Designing a nanobody against a Catenulispora carrier domain

The target is a carrier domain-containing protein from Catenulispora, possibly just one domain of it. The site lies mainly along the helix near its N terminus, with the following loop and part of a later helix.

Target sequence: MEPYQHVLDALRGIIVSSVEELVVDDINPDSDLTGELGIDSLAMFEIADKAQERWSIKISDEDLGRFTTVDSMVTFVQGAADKHGLSAVTEAL

Starting nanobody: QVQLQESGGGLVQAGGSLRLSCAVSGISSSNLDMYWYRQAPGKQRELVAIIETDGKAAYADSAKGRFTISRDNTKNTVYLQMDNLKPEDTAVYYCNAWVNGKFYWGQGTQVTVSS

Co-folded model of the target and the binder:
């Protein structure tokens, strides 16, 4: 499984927990976050909080304003995690 | 080291039930999102279910209403309860976790649903 696909699948879980009528199959890279998936401002903040915790990354208000599609979130998380989360010794053990 | 081990697969008649287990060692499963995937012969591996660290679950359309993912932190084990099984559910089922930038996969367990 590609790292992109894993981030996508993790975000699918986070998004479904915020917009309960969705199934993971509804959430695809080209899906529009607000228009298609119905993610409002409160849901977006909740999703961002979970992503920050999951990958030990920071997501600013400016970053949130740039998220338009699921792909934009996936690529942001990959980039941010590569710089902050993947190199850190965060022992889950 | 982190290890995942599936069990509970087998042969079952359509309409029947199975419970798959994913035993986690080397790390607490309570700190991980855990995933079930399946791969039928000649098909790509597909996501079936997710359980998040807070216990919330998400499902593929093919599983919703029939499958239930759950976690028992005292046994460090994640489960996939599969009810009302159909021949289309025949596949090798894998559990998966992402830990510190690395994928961990189990060996897989075969589920075969006969009509």
């Amino acid at each position: 499984m590609e790292p992109y696909q894993h981030v996508l699948d993790a975000l699918r879980g986070i998004i479904v927990s915020s917009v309960e009528e969705l199934v993971v199959d509804d959430i695809n890279p080209d899906s529009d976050l607000t228009g298609e998936l119905g993610i409002d401002s409160l849901a977006m903040f909740e999703i961002a909080d979970k992503a920050q915790e999951r990958w030990s990354i920071k997501i600013s208000d400016e970053d949130l304003g740039r998220f338009t599609t699921v792909d934009s979130m996936v690529t942001f998380v990959q980039g941010a995690a590569d710089k902050h989360g993947l190199s850190a010794v965060t022992e889950a053990l | 080291q982190v290890q995942l081990q599936e069990s509970g697969g087998g042969l079952v008649q359509a309409g029947g039930s199975l419970r798959l287990s994913c035993a986690v060692s080397g790390i607490s499963s309570s700190n991980l999102d855990m995933y079930w995937y399946r791969q039928a012969p000649g098909k790509q591996r597909e996501l079936v279910a997710i359980i998040e660290t807070d216990g919330k679950a998400a499902y593929a359309d093919s599983a919703k209403g029939r499958f239930t993912i759950s976690r028992d932190n005292t046994k460090n084990t994640v489960y996939l309860q599969m009810d009302n099984l159909k021949p289309e559910d025949t596949a090798v089922y894998y559990c998966n976790a992402w830990v510190n930038g690395k994928f961990y996969w189990g060996q897989g367990t075969q589920v075969t649903v006969s009509s």

Residues are numbered sequentially along each chain, not by an antibody scheme. Every structure and outcome here is computed, and none has been tested at the bench. Each candidate mutates the best design so far, called the parent, and is compared with it.

1. Is Tyr35Ser/Ala58Trp predicted to be a stronger binder, a weaker binder, or no different? Weaker. In the parent, Tyr35 of CDR1 lies against the target's His6, Asp9 and Ala10, and Ala58 of CDR2 against its Val16. The candidate has no reliable pose. Serine may leave a gap and tryptophan may crowd the helix, but their effects cannot be separated here.

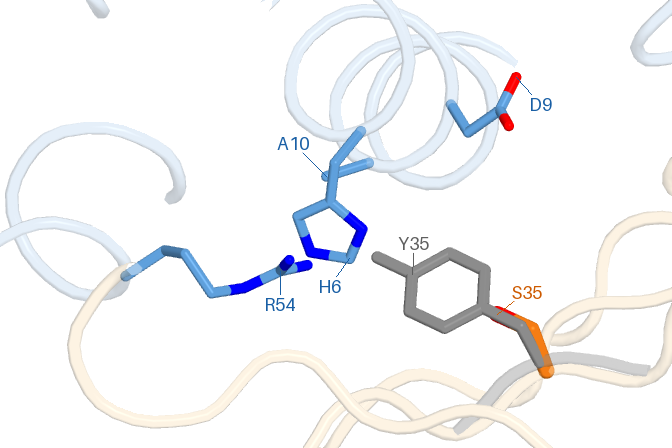
Tyr35Ser overlaid on the parent's pose near target His6, Asp9, Ala10 and Arg54, with the old side chain gray, the new one orange and target residues blue. The close-ups each come from a single predicted structure, whose polar contacts are dashed; the description keeps to bonds found in a majority of the models.

2. Is Thr53Arg/Phe103Gln expected to bind less well than the parent? No, far better. In CDR2, Thr53 has no lasting target contact, whereas Arg53 rests against the target's Arg54. Both are positive, but arginines can stack their flat ends. In CDR3, Gln103 gives up the packing of Phe103 on the target's Pro3 and His6. Neither mutation can take sole credit, and both pass into the new parent.

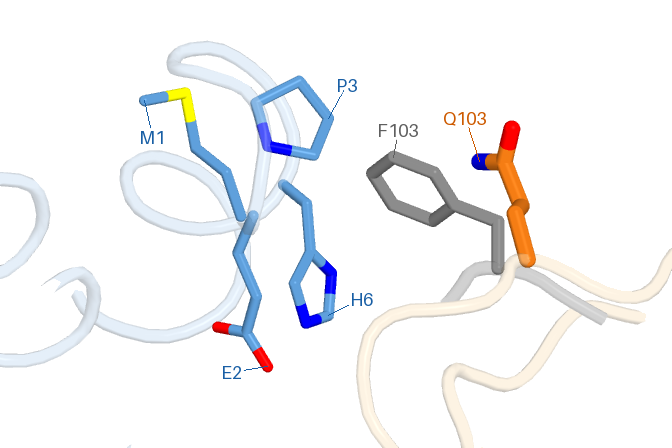
Phe103Gln beside target Met1, Glu2, Pro3 and His6.

3. Would dropping Tyr59Ala from the panel mean missing a better binder? No, predicted binding declines sharply, and the candidate cannot be placed with confidence. Tyr59 of CDR2 makes a backbone-to-backbone hydrogen bond with the target's Val24. Alanine has the same backbone atoms, so the contact alone does not explain the loss. Perhaps the ring supports this stretch of the nanobody.

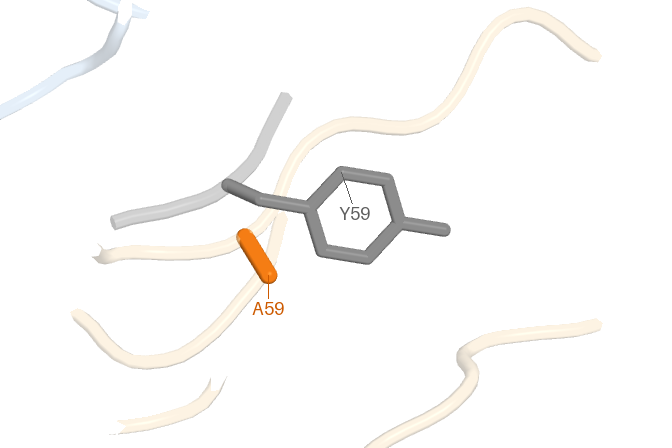
Tyr59Ala, with no target residue near enough to draw.

4. Does Asp33Phe/Trp98Phe leave predicted binding intact? No, it impairs it severely. Asp33 of CDR1 forms a salt bridge with the target's Arg54, and Trp98 of CDR3 covers its Pro3 and His6. The candidate removes the charge from one and shrinks the ring of the other. No dependable pose results, and either change could be responsible.

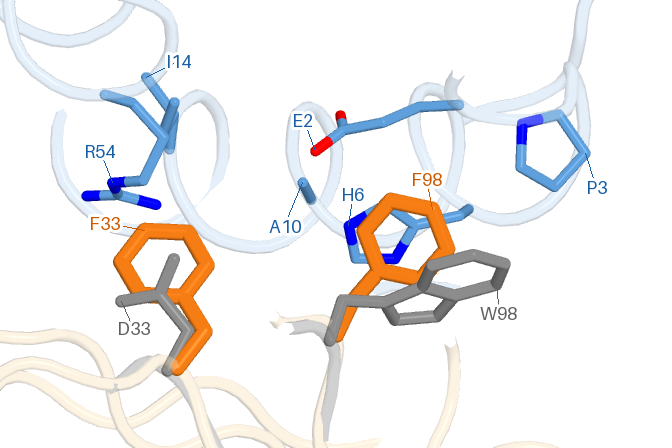
Asp33Phe/Trp98Phe overlaid on the parent's pose near target Pro3, His6, Ala10 and Arg54.

5. Where does Asp54His/Gly101Asn fall in the predictions: stronger, weaker or unchanged? Weaker. Asp54 of CDR2 pairs with the target's Lys50, while His54 only grazes its Glu53. In CDR3, Gly101 just brushes the target's Met1, and Asn101 settles against its Glu2 and Pro3. The binder's Ile50 gains packing on target Arg12, and its Glu52 leaves target Gly13. The added packing may be poor compensation for a salt bridge.

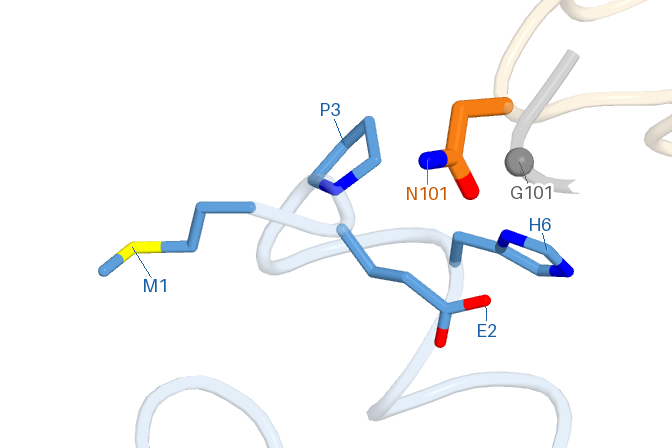
Gly101Asn beside target Met1, Glu2, Pro3 and His6.

6. Does Tyr59Lys/Gly101Glu bind less well than the parent in the model? Yes, much less well. Lys59 keeps the backbone hydrogen bond to the target's Val24, and Glu101 swaps a glancing contact with its Met1 for one with its Ala81. These contacts say little about so large a drop. Losing the ring at 59 could matter, as could losing glycine's flexibility in CDR3.

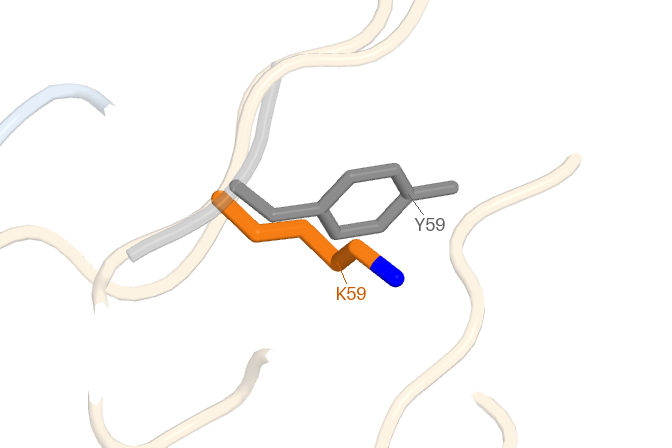
Tyr59Lys, with no target residue within drawing range.

7. If Asp33Arg/Arg53Gln were left out, would a better binder be overlooked? No, its predicted binding is far poorer. Both of the parent's residues meet the target's Arg54. Arg33 puts a positive charge where the salt bridge needs a negative one, and Gln53 lacks arginine's broad end for stacking. Either could hurt, though with no trustworthy pose this remains an inference.

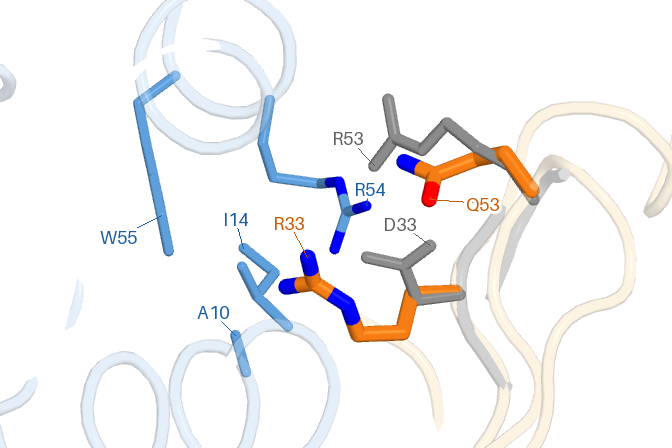
Asp33Arg/Arg53Gln overlaid on the parent's pose near target Ala10, Ile14, Arg54 and Trp55.

8. Does computed binding survive Asp33Thr/Gly101Tyr? No, it falls steeply, and the nanobody's placement becomes uncertain. Threonine is small and polar but cannot replace the ionic pairing of Asp33 with the target's Arg54. Tyrosine adds a bulky ring where Gly101 hardly reaches the target's Met1. The missing charge is a plausible cause, but strain in CDR3 is possible too.

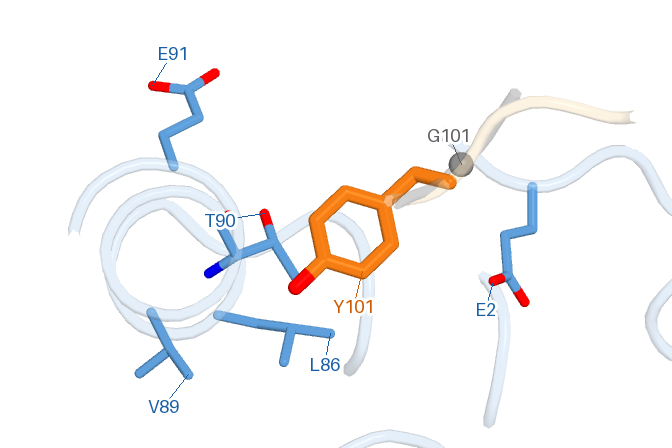
Gly101Tyr overlaid on the parent's pose near target Glu2, Leu86, Val89, Thr90 and Glu91.

9. Is Tyr35Ser on its own predicted to strengthen binding, weaken it, or change nothing? It weakens it greatly, leaving no convincing pose. This time the loss belongs to one mutation. Serine keeps a hydroxyl but is probably too short to reach across the target's His6, Asp9 and Ala10 as tyrosine does.

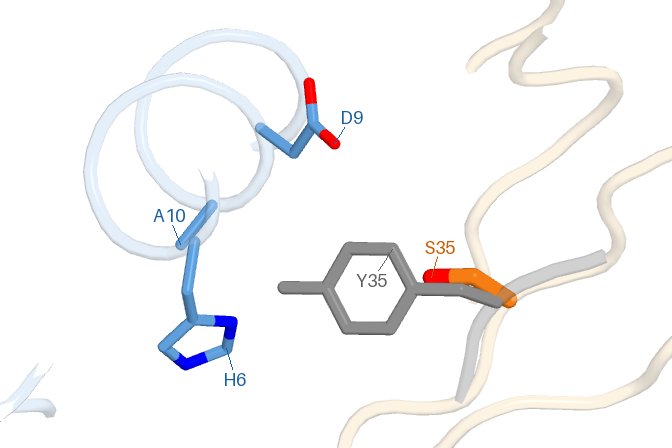
Tyr35Ser overlaid on the parent's pose beside target His6, Asp9 and Ala10.

10. Should we expect Tyr35Ala/Ile50Lys to bind less well than the parent? Yes, by a wide margin, and the complex has no settled arrangement. Alanine removes the ring that covers the target's His6, Asp9 and Ala10. Ile50 of CDR2 lightly touches its Asp9, Gly13 and Val24, and a lysine there might be awkwardly buried. Given the serine result, the lost ring could be enough by itself.

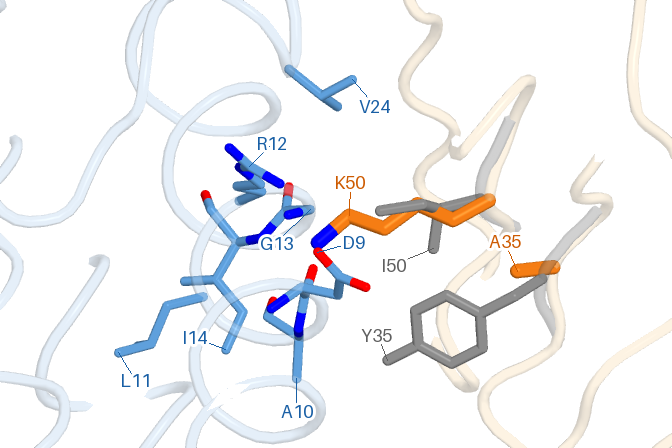
Tyr35Ala/Ile50Lys overlaid on the parent's pose near target Asp9, Ala10, Arg12, Gly13 and Val24.

11. Would setting Tyr35Phe aside cost us a better binder? No, predicted binding declines, though less drastically than with serine. Phe35 still lies against the target's Asp9 and Ala10 but loses its His6, and the binder's Glu52 slips off target Gly13. The ring seems to do much of the work, with the hydroxyl perhaps helping to seat it.

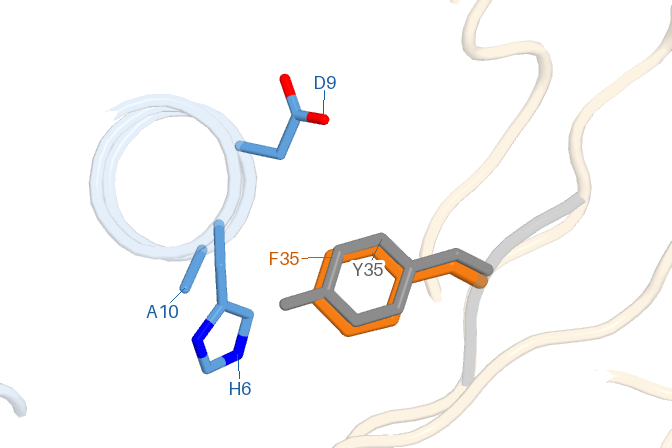
Tyr35Phe beside target His6, Asp9 and Ala10.

12. Is binding preserved in the prediction for Arg53Asn/Tyr59Pro? No, it is badly impaired, and no pose can be trusted. Asparagine is probably too short to lie along the target's Arg54 as Arg53 does. Proline has no amide hydrogen and restricts the chain, which could disrupt the backbone pairing of position 59 with the target's Val24. The blame cannot be divided.

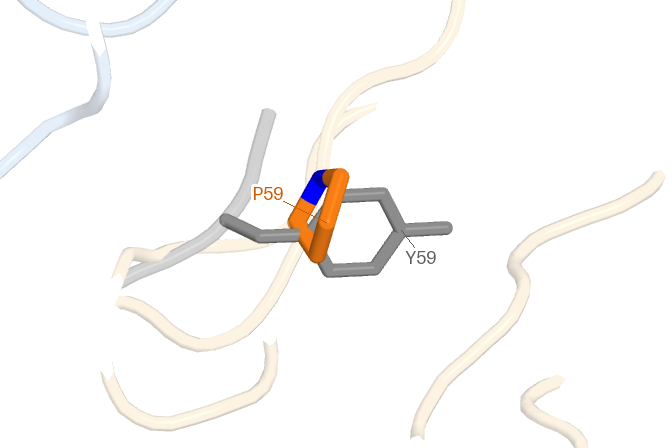
Tyr59Pro, with no target residue close enough to show.

13. Does the model class Ile50Val/Arg53Leu as stronger, weaker or the same? Much weaker, with no well-defined pose. Valine shortens a side chain that only just reaches the target's Asp9, Gly13 and Val24. Leucine replaces the arginine resting on its Arg54. Every replacement of Arg53 so far has accompanied a large loss, but always alongside another mutation.

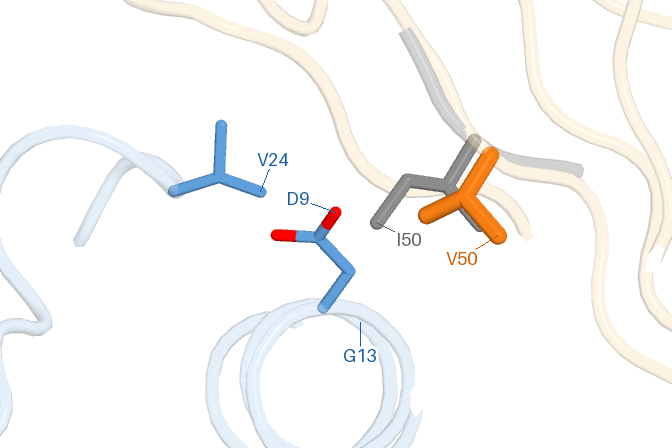
Ile50Val beside target Asp9, Gly13 and Val24.

14. Is Tyr59Phe/Lys102Arg predicted to bind less well than the parent? No, it binds better. Phe59 retains the backbone hydrogen bond to the target's Val24, and neither lysine nor arginine at 102 in CDR3 holds a target contact. The contacts leave the gain unexplained, though it fits the idea that position 59 needs a ring and can spare the hydroxyl. Both mutations carry forward.

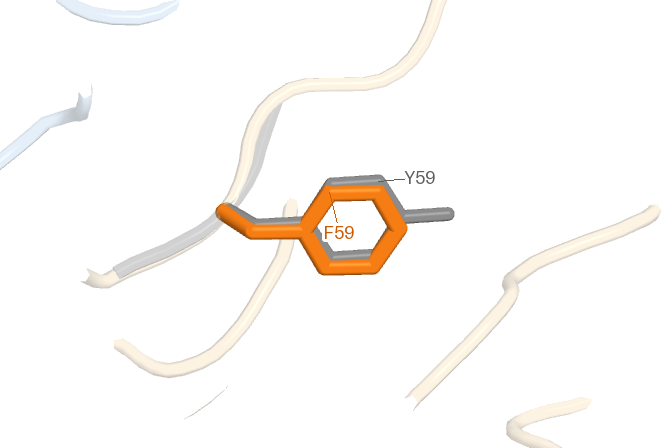
Tyr59Phe, with no target residue near enough to appear.

15. Would skipping Asp33Tyr mean passing over a better binder? No, computed binding drops heavily. Tyr33 lies against the target's Arg54 but cannot form the salt bridge that Asp33 makes. The binder's Arg53 trades its closeness to that arginine for a salt bridge with target Glu53, evidently too little to compensate. This single mutation suggests that the charge at 33 matters more than packing.

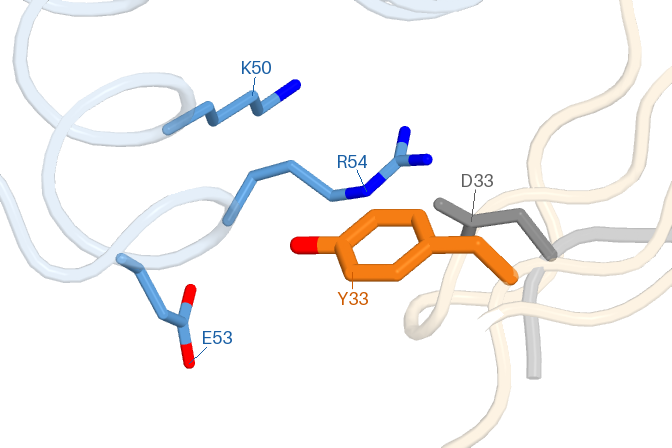
Asp33Tyr beside target Lys50, Glu53 and Arg54.

16. Does Trp98Leu leave modelled binding intact? No, it damages it greatly. In this parent, Trp98 hydrogen-bonds to the target's Glu2 and covers its Glu2, Pro3 and His6, whereas Leu98 meets its Trp55 instead. The binder's Arg53 pairs with target Glu53 and its Gln103 hydrogen-bonds to target His6, while its Glu52 loses target Gly13. Leucine apparently cannot stand in for a broad ring with a hydrogen-bond donor.

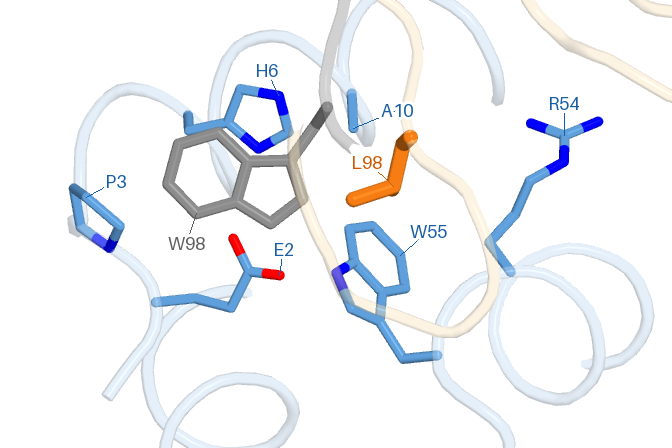
Trp98Leu near target Glu2, Pro3, His6 and Trp55.

17. Is Glu52Leu predicted to be stronger, weaker or unchanged? Stronger, and it becomes the parent. In CDR2, Glu52 packs only on the target's Gly13, while Leu52 also reaches its Ile14, a nonpolar patch that probably suits leucine better than a charge. The binder's Ile50 gains packing on target Arg12 and Gly13, and its Tyr35 trades packing on target Ala10 for a hydrogen bond to that residue's backbone. Framework residues Tyr37 and Leu47 lose their contacts with target Asp9.

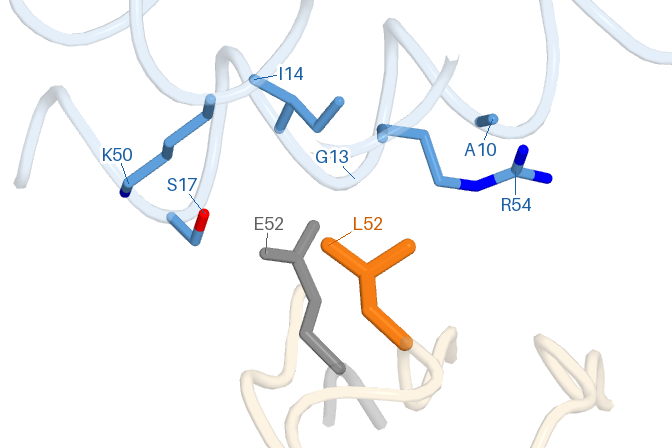
Glu52Leu near target Ala10, Gly13, Ile14, Ser17, Lys50 and Arg54.

The best design overall carries Glu52Leu/Thr53Arg/Tyr59Phe/Lys102Arg/Phe103Gln. It is predicted to bind far better than the starting nanobody, with a confidently modelled interface.

Final nanobody: QVQLQESGGGLVQAGGSLRLSCAVSGISSSNLDMYWYRQAPGKQRELVAIILRDGKAAFADSAKGRFTISRDNTKNTVYLQMDNLKPEDTAVYYCNAWVNGRQYWGQGTQVTVSS

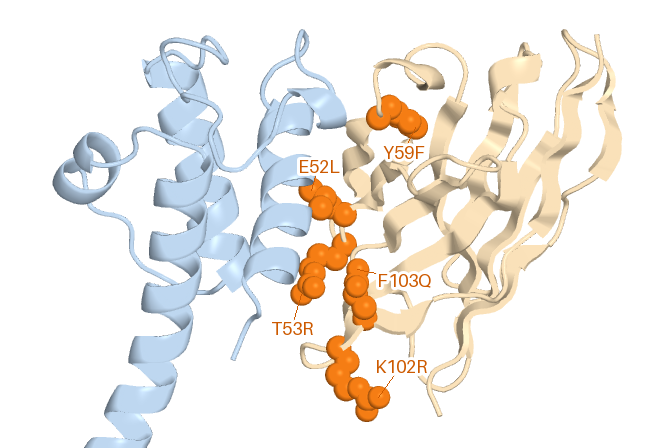
The final complex, with the target pale blue, the binder pale orange and side chains that differ from the start as orange spheres.

What does this target want from a binder? Along its first helix, the predictions favor large aromatic side chains that can also hydrogen-bond: Tyr35 at the target's Asp9 and Ala10, and Trp98 across its Pro3, Gln5, His6 and Asp9. Farther along, they favor nonpolar packing, with Leu52 on the target's Gly13 and Ile14 and Ile50 alongside. At the target's Arg54 they favor the negative charge of Asp33 and, less certainly, the stacking of Arg53, which was never tested alone.

At the target's loop, binder positions 59 and 61 hydrogen-bond through the backbone to Val24 and Asp25, respectively, and the better designs keep an aromatic ring at 59. The predictions argue against removing that ring, shrinking Tyr35 or Trp98, or giving up the charge at 33, even when new contacts appear elsewhere.